# A helical minibinder against an XRE family regulator

A phenylalanine near the C-terminus of the target, an XRE family transcriptional regulator from Burkholderiaceae, marked one end of a helical surface rich in leucine. The starting design, a three-helix minibinder of 79 residues, lay across this surface. All structures and binding outcomes described here were computed, and none is an experimental finding.

Target sequence: MDVFGERLKSERSRLGLNQAEFAALGGVKQHAQFQYEKGMRRPNSDYLSAITAAGVDAYYLLTGEKASRLENEDEQRVVAGLRELDAGKRAALLTLIEAFTDLPQQ

Starting binder: SEEEEEEELTEEERRRRRARRRALRRIWRAARRDAEEANFSAEQLELLRRVFNPLARAYERGGASHFEYVLRVLRAALQ

Predicted structure:
């Protein structure tokens, strides 16, 4: 099984979808989805765009890295909480975030 | 091999890891101080930690593109 196909299946499982449901997100039939996951066939850019718009982690598909990023539920909660902050509190959060941009890159 | 002996890091690698952790602690302490001055609630302090932790983990792993992704998401939320 090729690495891209494994990552694609992993993203489908994360979203809780079977192959037919996931294929529909990508605008393809279930058999094509099966072939993509098995590495028997490569999807085109239209498929990739469609599943990315539906919430698939394109970064993970392309690089194999799951960002130390917010989980879907945690991301929604964090974003909602940040939007409720007043200007003074937002400034404190921005200062924190900008401090990371000043760190030496590895 | 050498990759499997992470517990026996070279002195230089230990110094770099210590420097990174010191930098992260400095950032956290400054953020806590700013939050206290801005009267963050307990829920808002938890939110602060939920912002800090992913950034810190991304920095420690050294994945530059992934670190940039986390920064972009958080900046967009604060605009």
């Amino acid at each position: 099984m090729d690495v891209f196909g494994e990552r694609l299946k992993s993203e489908r499982s994360r979203l809780g979808l079977n192959q037919a449901e996931f294929a529909a997100l990508g605008g393809v039939k279930q058999h094509a989805q099966f072939q993509y996951e098995k590495g028997m066939r490569r999807p085109n850019s239209d498929y990739l765009s469609a599943i990315t718009a539906a919430g698939v982690d394109a970064y993970y598909l392309l690089t194999g890295e799951k960002a130390s990023r917010l989980e879907n539920e945690d991301e929604q909660r964090v974003v909602a909480g940040l939007r409720e902050l007043d200007a003074g509190k937002r400034a404190a959060l921005l200062t924190l975030i900008e401090a990371f941009t000043d760190l030496p890159q590895q | 091999s050498e990759e499997e002996e992470e517990e026996e890091l070279t002195e230089e690698e230990r110094r770099r890891r210590r420097a990174r952790r010191r930098a992260l602690r400095r950032i956290w302490r400054a953020a806590r101080r700013d939050a206290e001055e801005a009267n963050f609630s307990a829920e808002q302090l938890e939110l602060l930690r939920r912002v800090f932790n992913p950034l810190a983990r991304a920095y420690e792993r050294g994945g530059a593109s992934h670190f940039e992704y986390v920064l972009r998401v958080l900046r967009a939320a604060l605009q």

Each variant was built on and compared with the reference, the best design up to that point. Residues belong to the binder unless assigned to the target.

## The hydrophobic face and its margins

The first variant was F52H+A56G+R61F. In helix 2, F52 had rested on target L96 and F100, A56 had met target F100, and R61 had grazed target K66, A67 and S68. The variant was expected to be a much weaker binder, and no reliable complex emerged. Loss of nonpolar cover around target F100 was a plausible cause, although the mutations could not be judged separately.

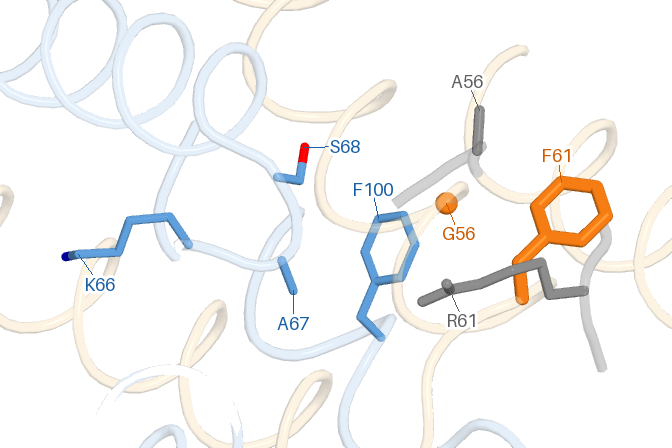
R61F and A56G with target K66, A67, S68 and F100, with old side chains in gray, new ones in orange and target residues in blue. The close-ups each come from a single predicted structure, whose polar contacts are dashed; the discussion ignores those that don't recur across predictions.

A30E+L48M+Y69R altered A30, which had no stable contact, L48, which lay against target L93, and Y69, which lay against target R69. The modelled interface deteriorated. The binder shifted, leaving M48 only brushing target L96, its R69 only brushing target R14, and E30 unengaged. L71 reached target I97, but contacts with target L70, L85 and Q106 were lost. No single mutation could be blamed.

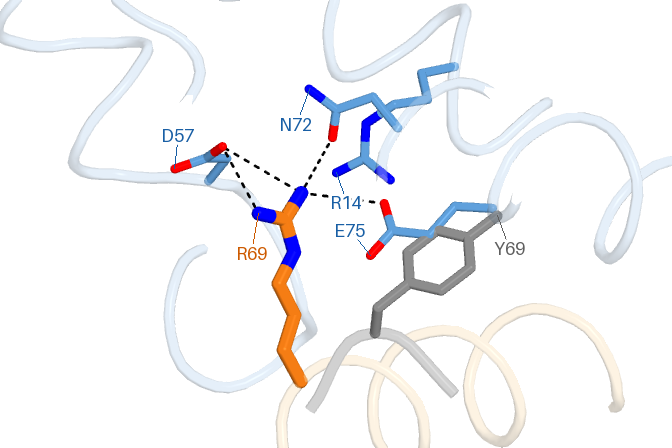
Y69R with target R14, D57, N72 and E75, the old binder overlaid on the new pose.

F52N replaced the ring that covered target L96 and F100. It was predicted to be severely damaging, and the binder could not be placed with confidence. A small polar amide probably could not substitute for phenylalanine on this nonpolar patch, a reading consistent with the earlier variant containing histidine there.

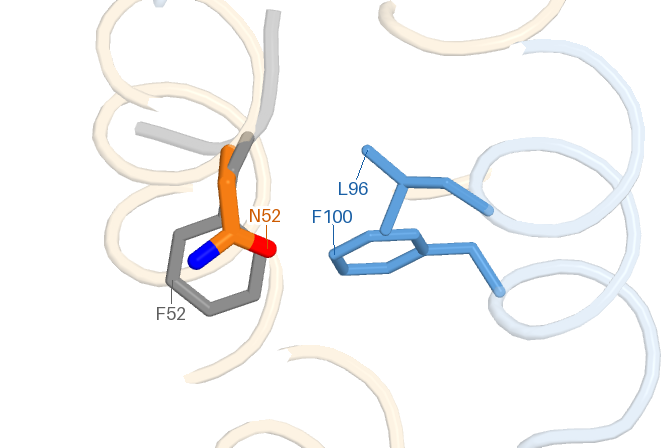
F52N with target L96 and F100, the variant overlaid on the earlier design's pose.

R20K+R61H+H66E changed the margins, where R20 had hydrogen-bonded to target Q106, R61 had skimmed target K66 to S68, and H66 had leaned on target S68. This variant was expected to be a stronger binder and became the reference. K20 hardly reached target Q106, and neither H61 nor E66 held a contact. L71 gained target I97, while backbone hydrogen bonds from A38 to target K89 and from Y59 to target Q106 disappeared. These changes did not readily explain the gain.

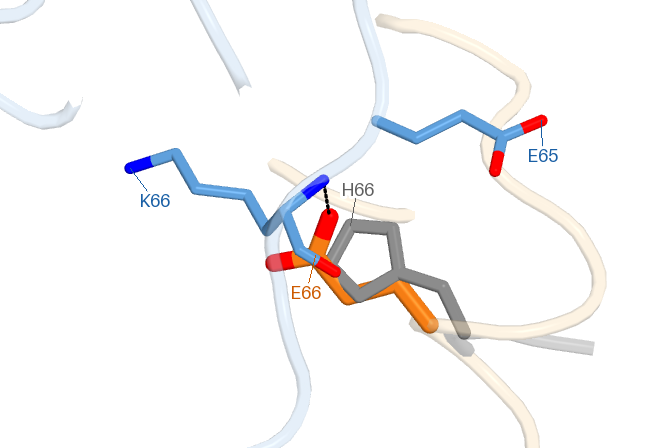
H66E with target E65 and K66, the old binder overlaid on the new pose.

L48F enlarged a helix 2 side chain seated against target L93 and L96. The modelled interface deteriorated sharply, leaving no dependable binding arrangement. The site may have been shaped closely around leucine, with too little room for a rigid ring.

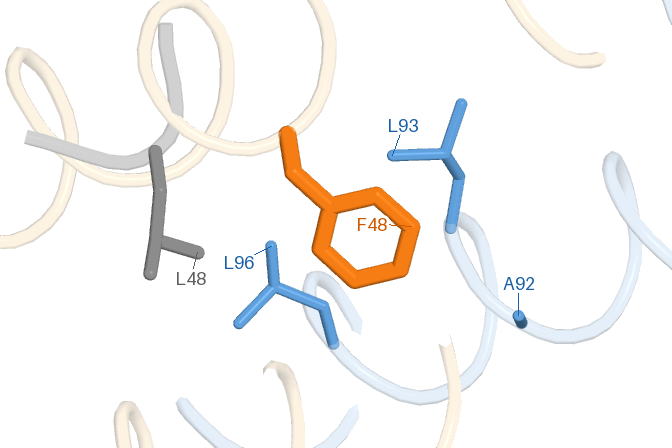
L48F with target A92, L93 and L96.

In E7I+A23W+L78D, the original E7 had been free of the target and A23 had just reached target L103. L78, in helix 3, had nestled among target L82, R90, L93, L94 and I97. The combination was predicted to be highly damaging and gave no credible complex. Burying a carboxylate among those hydrophobic residues was the likeliest cost, but L78D was not tested alone.

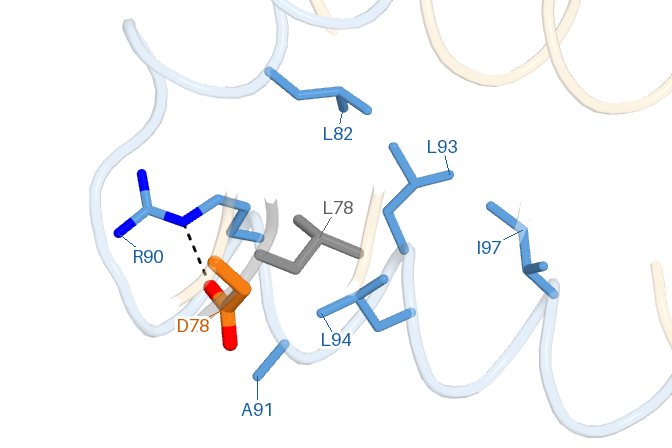
L78D with target L82, R90, A91, L93, L94 and I97.

## Along binder helix 2

P54L replaced a proline that made no lasting target contact in the reference. The mutation was predicted to be advantageous and was carried forward. L54 settled against target E75 and V78, and Y69 gained target K66, although L71 left target I97. Leucine probably extended the nonpolar contact surface, and removing a mid-helix proline may also have steadied the backbone.

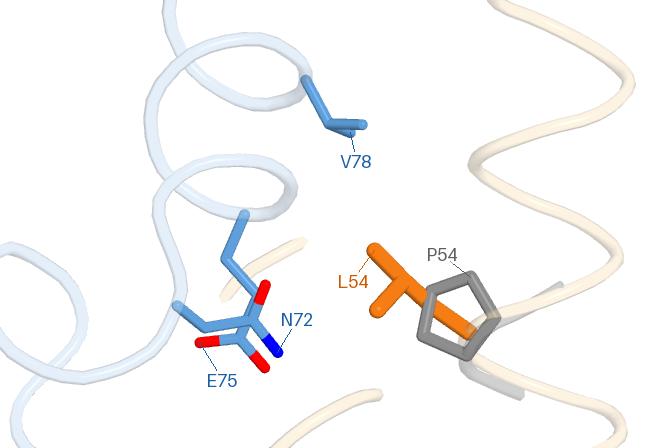
P54L with target N72, E75 and V78, the old binder overlaid on the new pose.

V51A shortened a side chain in contact with target L82, L93 and L96. It was predicted to be tolerated, and the reference was retained. A51 made only glancing contact with target V78, L93 and L96, while L74 picked up target L82, perhaps compensating for the missing bulk.

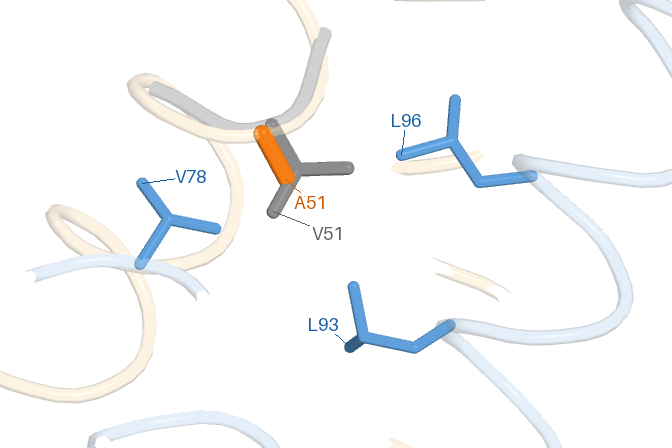
V51A with target V78, L93 and L96, the old binder overlaid on the new pose.

A56G, now alone, removed the methyl group resting on target F100. The modelled interface was about as good as before, and the mutation was not kept. G56 scarcely met the ring, and contacts of L54 with target V78 and Y69 with target K66 lapsed. The methyl appeared dispensable, suggesting that the first variant's loss came mainly from its other mutations.

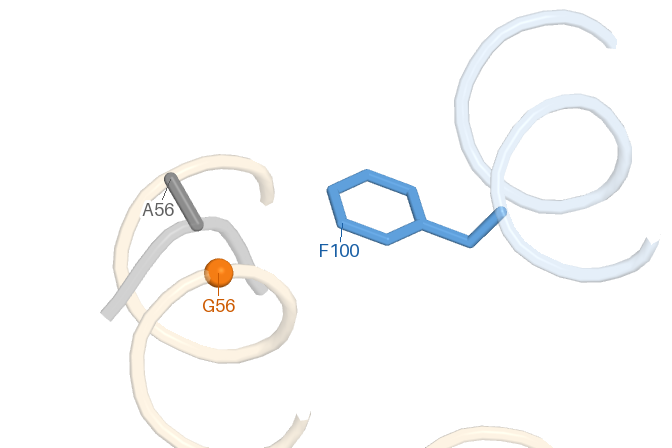
A56G with target F100.

N53D introduced a charge at a position with no persistent target contact. Predicted binding was essentially unchanged, so N53 stayed. D53 also made no contact, while R50 lost both its salt bridge to target D74 and its unfavorable proximity to target R77, changes that may have offset each other.

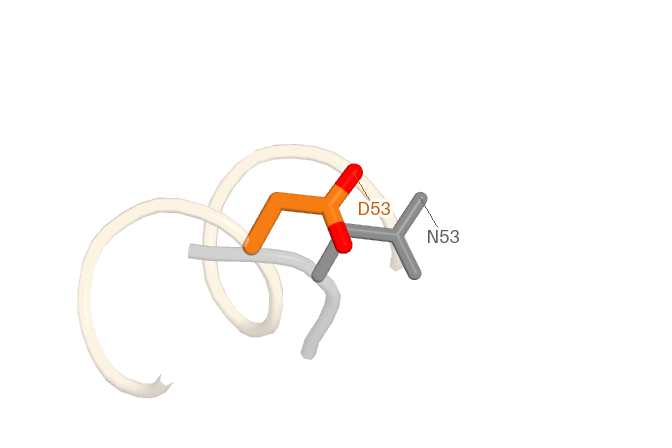
N53D, with no target residue near enough to be drawn.

## The loops and binder helix 3

A23I+F40A+A77G involved A23, at the edge of target L103, the loop residue F40, against target K89, A92 and L93, and A77, against target V79 and L82. The variant was expected to be a far weaker binder, and its placement was uncertain. Stripping nonpolar surface from positions 40 and 77 could account for this, though crowding by I23 could not be excluded.

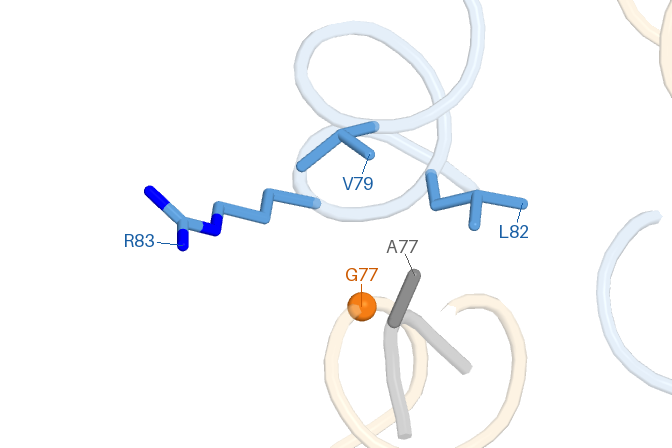
A77G with target V79, L82 and R83.

G62Q added a side chain to the loop before helix 3, where glycine had made no regular contact. It was predicted to be neutral and was not adopted. Q62 formed a hydrogen bond to target R69, but such an exposed bond competes with water and may have been worth little.

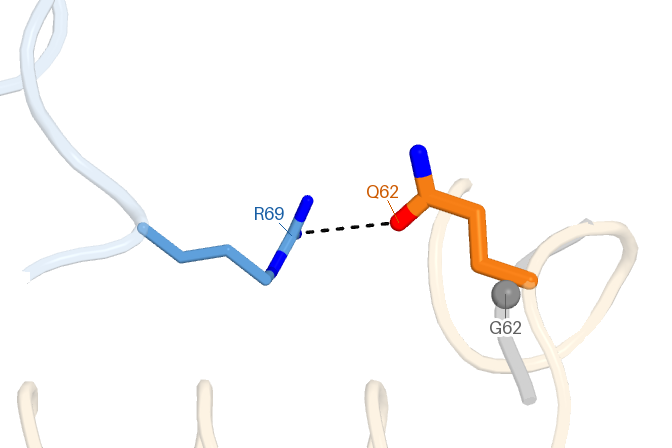
G62Q with target R69.

Y69R was then tested by itself. The tyrosine had lain on target K66 and hydrogen-bonded to the backbone of target S68. The modelled interface improved, and this variant became the reference. The arginine formed salt bridges with target E71 and E75 and a hydrogen bond to the backbone of target R69. Charge complementarity probably outweighed the loss of the bridge from R50 to target D74 and the approach of E66 to target E75. The earlier variant containing Y69R had differed in both background and accompanying mutations.

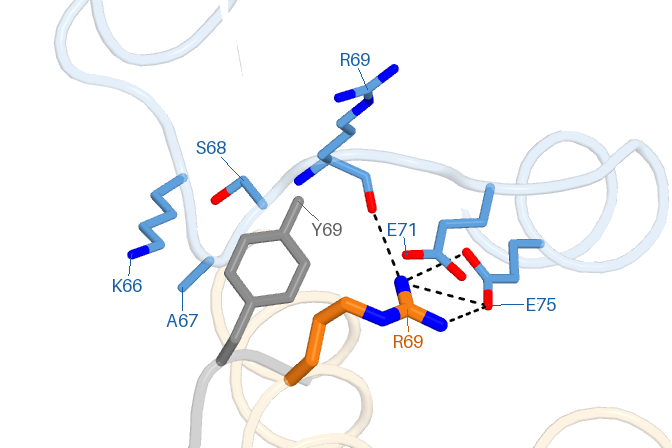
Y69R with target K66, A67, S68, R69, E71 and E75.

F40Y+V51E+V73Y altered F40, on target K89, A92 and L93, V51, on target L82, L93 and L96, and V73, on target S68 and L70. The set was predicted to be strongly damaging. Y40 hydrogen-bonded to the backbone of target K89 but left target A92 and L93, and Y73 moved to target E75 and V79. E51 sat among target V78, L93, L96 and I97. That buried charge was a likely liability at a position where alanine had been tolerated, although its effect was not isolated.

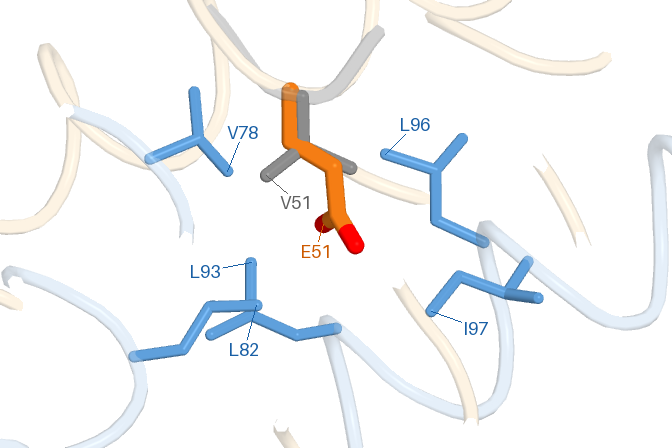
V51E with target V78, L82, L93, L96 and I97, the old binder overlaid on the new pose.

R69I replaced the binder arginine paired with target E71 and E75. The result was expected to be a weaker binder. I69 touched only target A67, and L54 lost target V78. Although E66 no longer approached the target glutamates, this relief apparently did not repay the lost salt bridges.

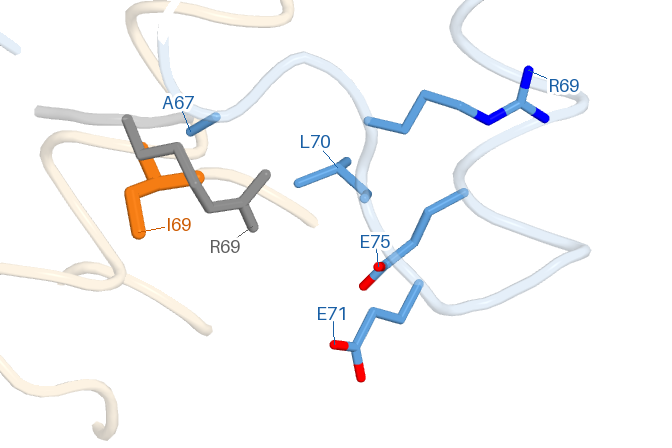
R69I with target A67, R69, L70, E71 and E75.

## The rim of the interface

F40E+R50Y+R72W changed F40, on target K89, A92 and L93, R50, on target V78 and near target R77, and R72, which grazed target S68. The modelled interface deteriorated greatly, and no trustworthy complex was obtained. Glutamate seemed ill suited to the nonpolar contacts of position 40, but the new aromatic residues may also have contributed.

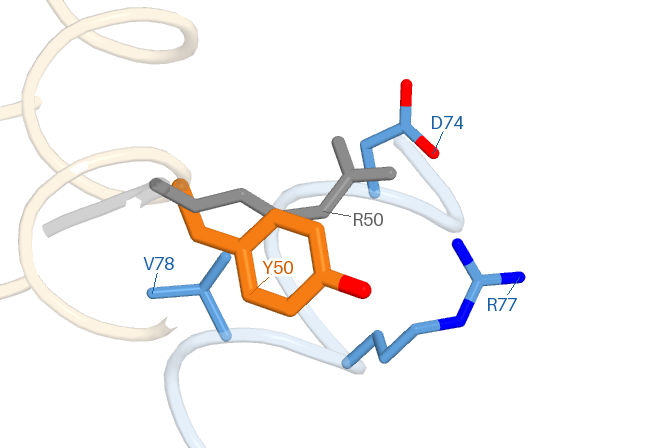
R50Y with target D74, R77 and V78.

A64P, at the start of helix 3, replaced an alanine without a stable contact. It was predicted to be tolerated, leaving the reference unchanged. P64 lightly touched target Q106, and Y59 regained its backbone hydrogen bond to that residue. Proline is generally accommodated in a helix's first turn.

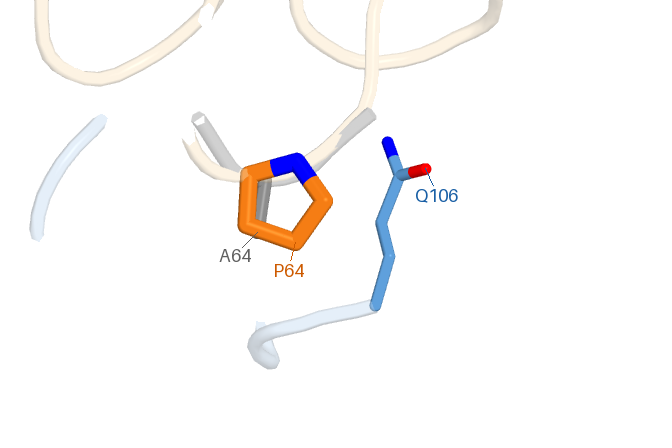
A64P with target Q106.

A38V enlarged a helix 1 residue that only skimmed target K89. The variant was expected to be a much weaker binder. V38 touched target K89 just as lightly, so the contacts offered no explanation. The branched side chain may have disturbed the helix end just before F40.

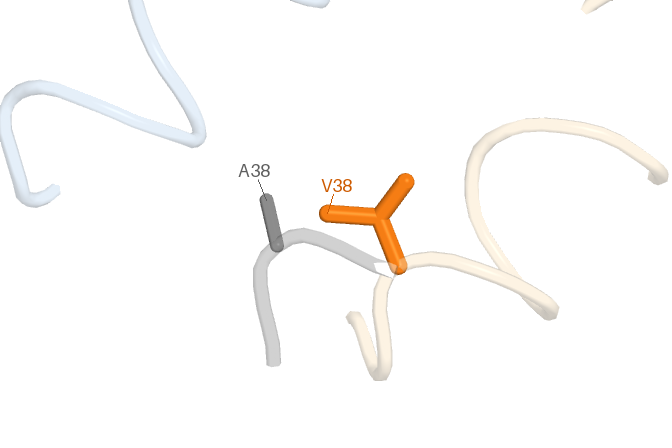
A38V, with no target residue near enough to be drawn.

F67Y added a hydroxyl to a ring lying against target F100 and Q105. The modelled interface neither improved nor deteriorated, and F67 was retained. Y67 stayed on target F100 and hydrogen-bonded to its backbone, while Y59 again bonded to target Q106. The preserved ring probably mattered more than these peripheral bonds.

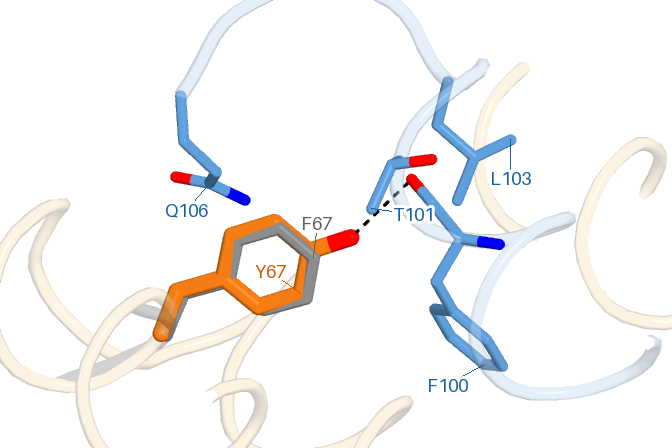
F67Y with target F100, T101, L103 and Q106, the old binder overlaid on the new pose.

## The interface as a whole

The best design carried R20K+P54L+R61H+H66E+Y69R. Its interface was modelled with confidence, and it was expected to be a far stronger binder than the starting design.

Best binder: SEEEEEEELTEEERRRRRAKRRALRRIWRAARRDAEEANFSAEQLELLRRVFNLLARAYEHGGASEFERVLRVLRAALQ

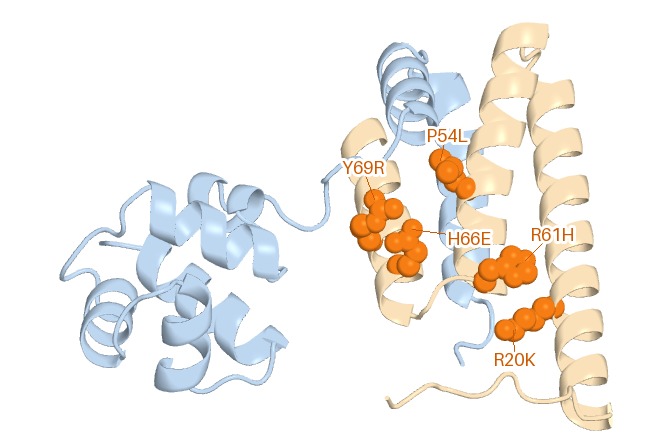
The whole final complex, with the target in pale blue, the binder in pale orange and side chains that differ from the start as orange spheres.

The predictions favored close nonpolar coverage of target L82, L93, L96, I97 and F100. Single mutations supported phenylalanine at binder position 52 and leucine at 48, while combined mutations suggested keeping F40 and L78. Position 51 accepted valine or alanine, 56 alanine or glycine, and 67 phenylalanine or tyrosine. Predicted gains came from leucine at 54, against target V78, and arginine at 69, facing target E71 and E75. Extra hydrogen bonds at the rim brought no clear benefit. The models argued against polar or charged groups in the hydrophobic center, a ring at 48, valine at 38 and isoleucine in place of the arginine at 69.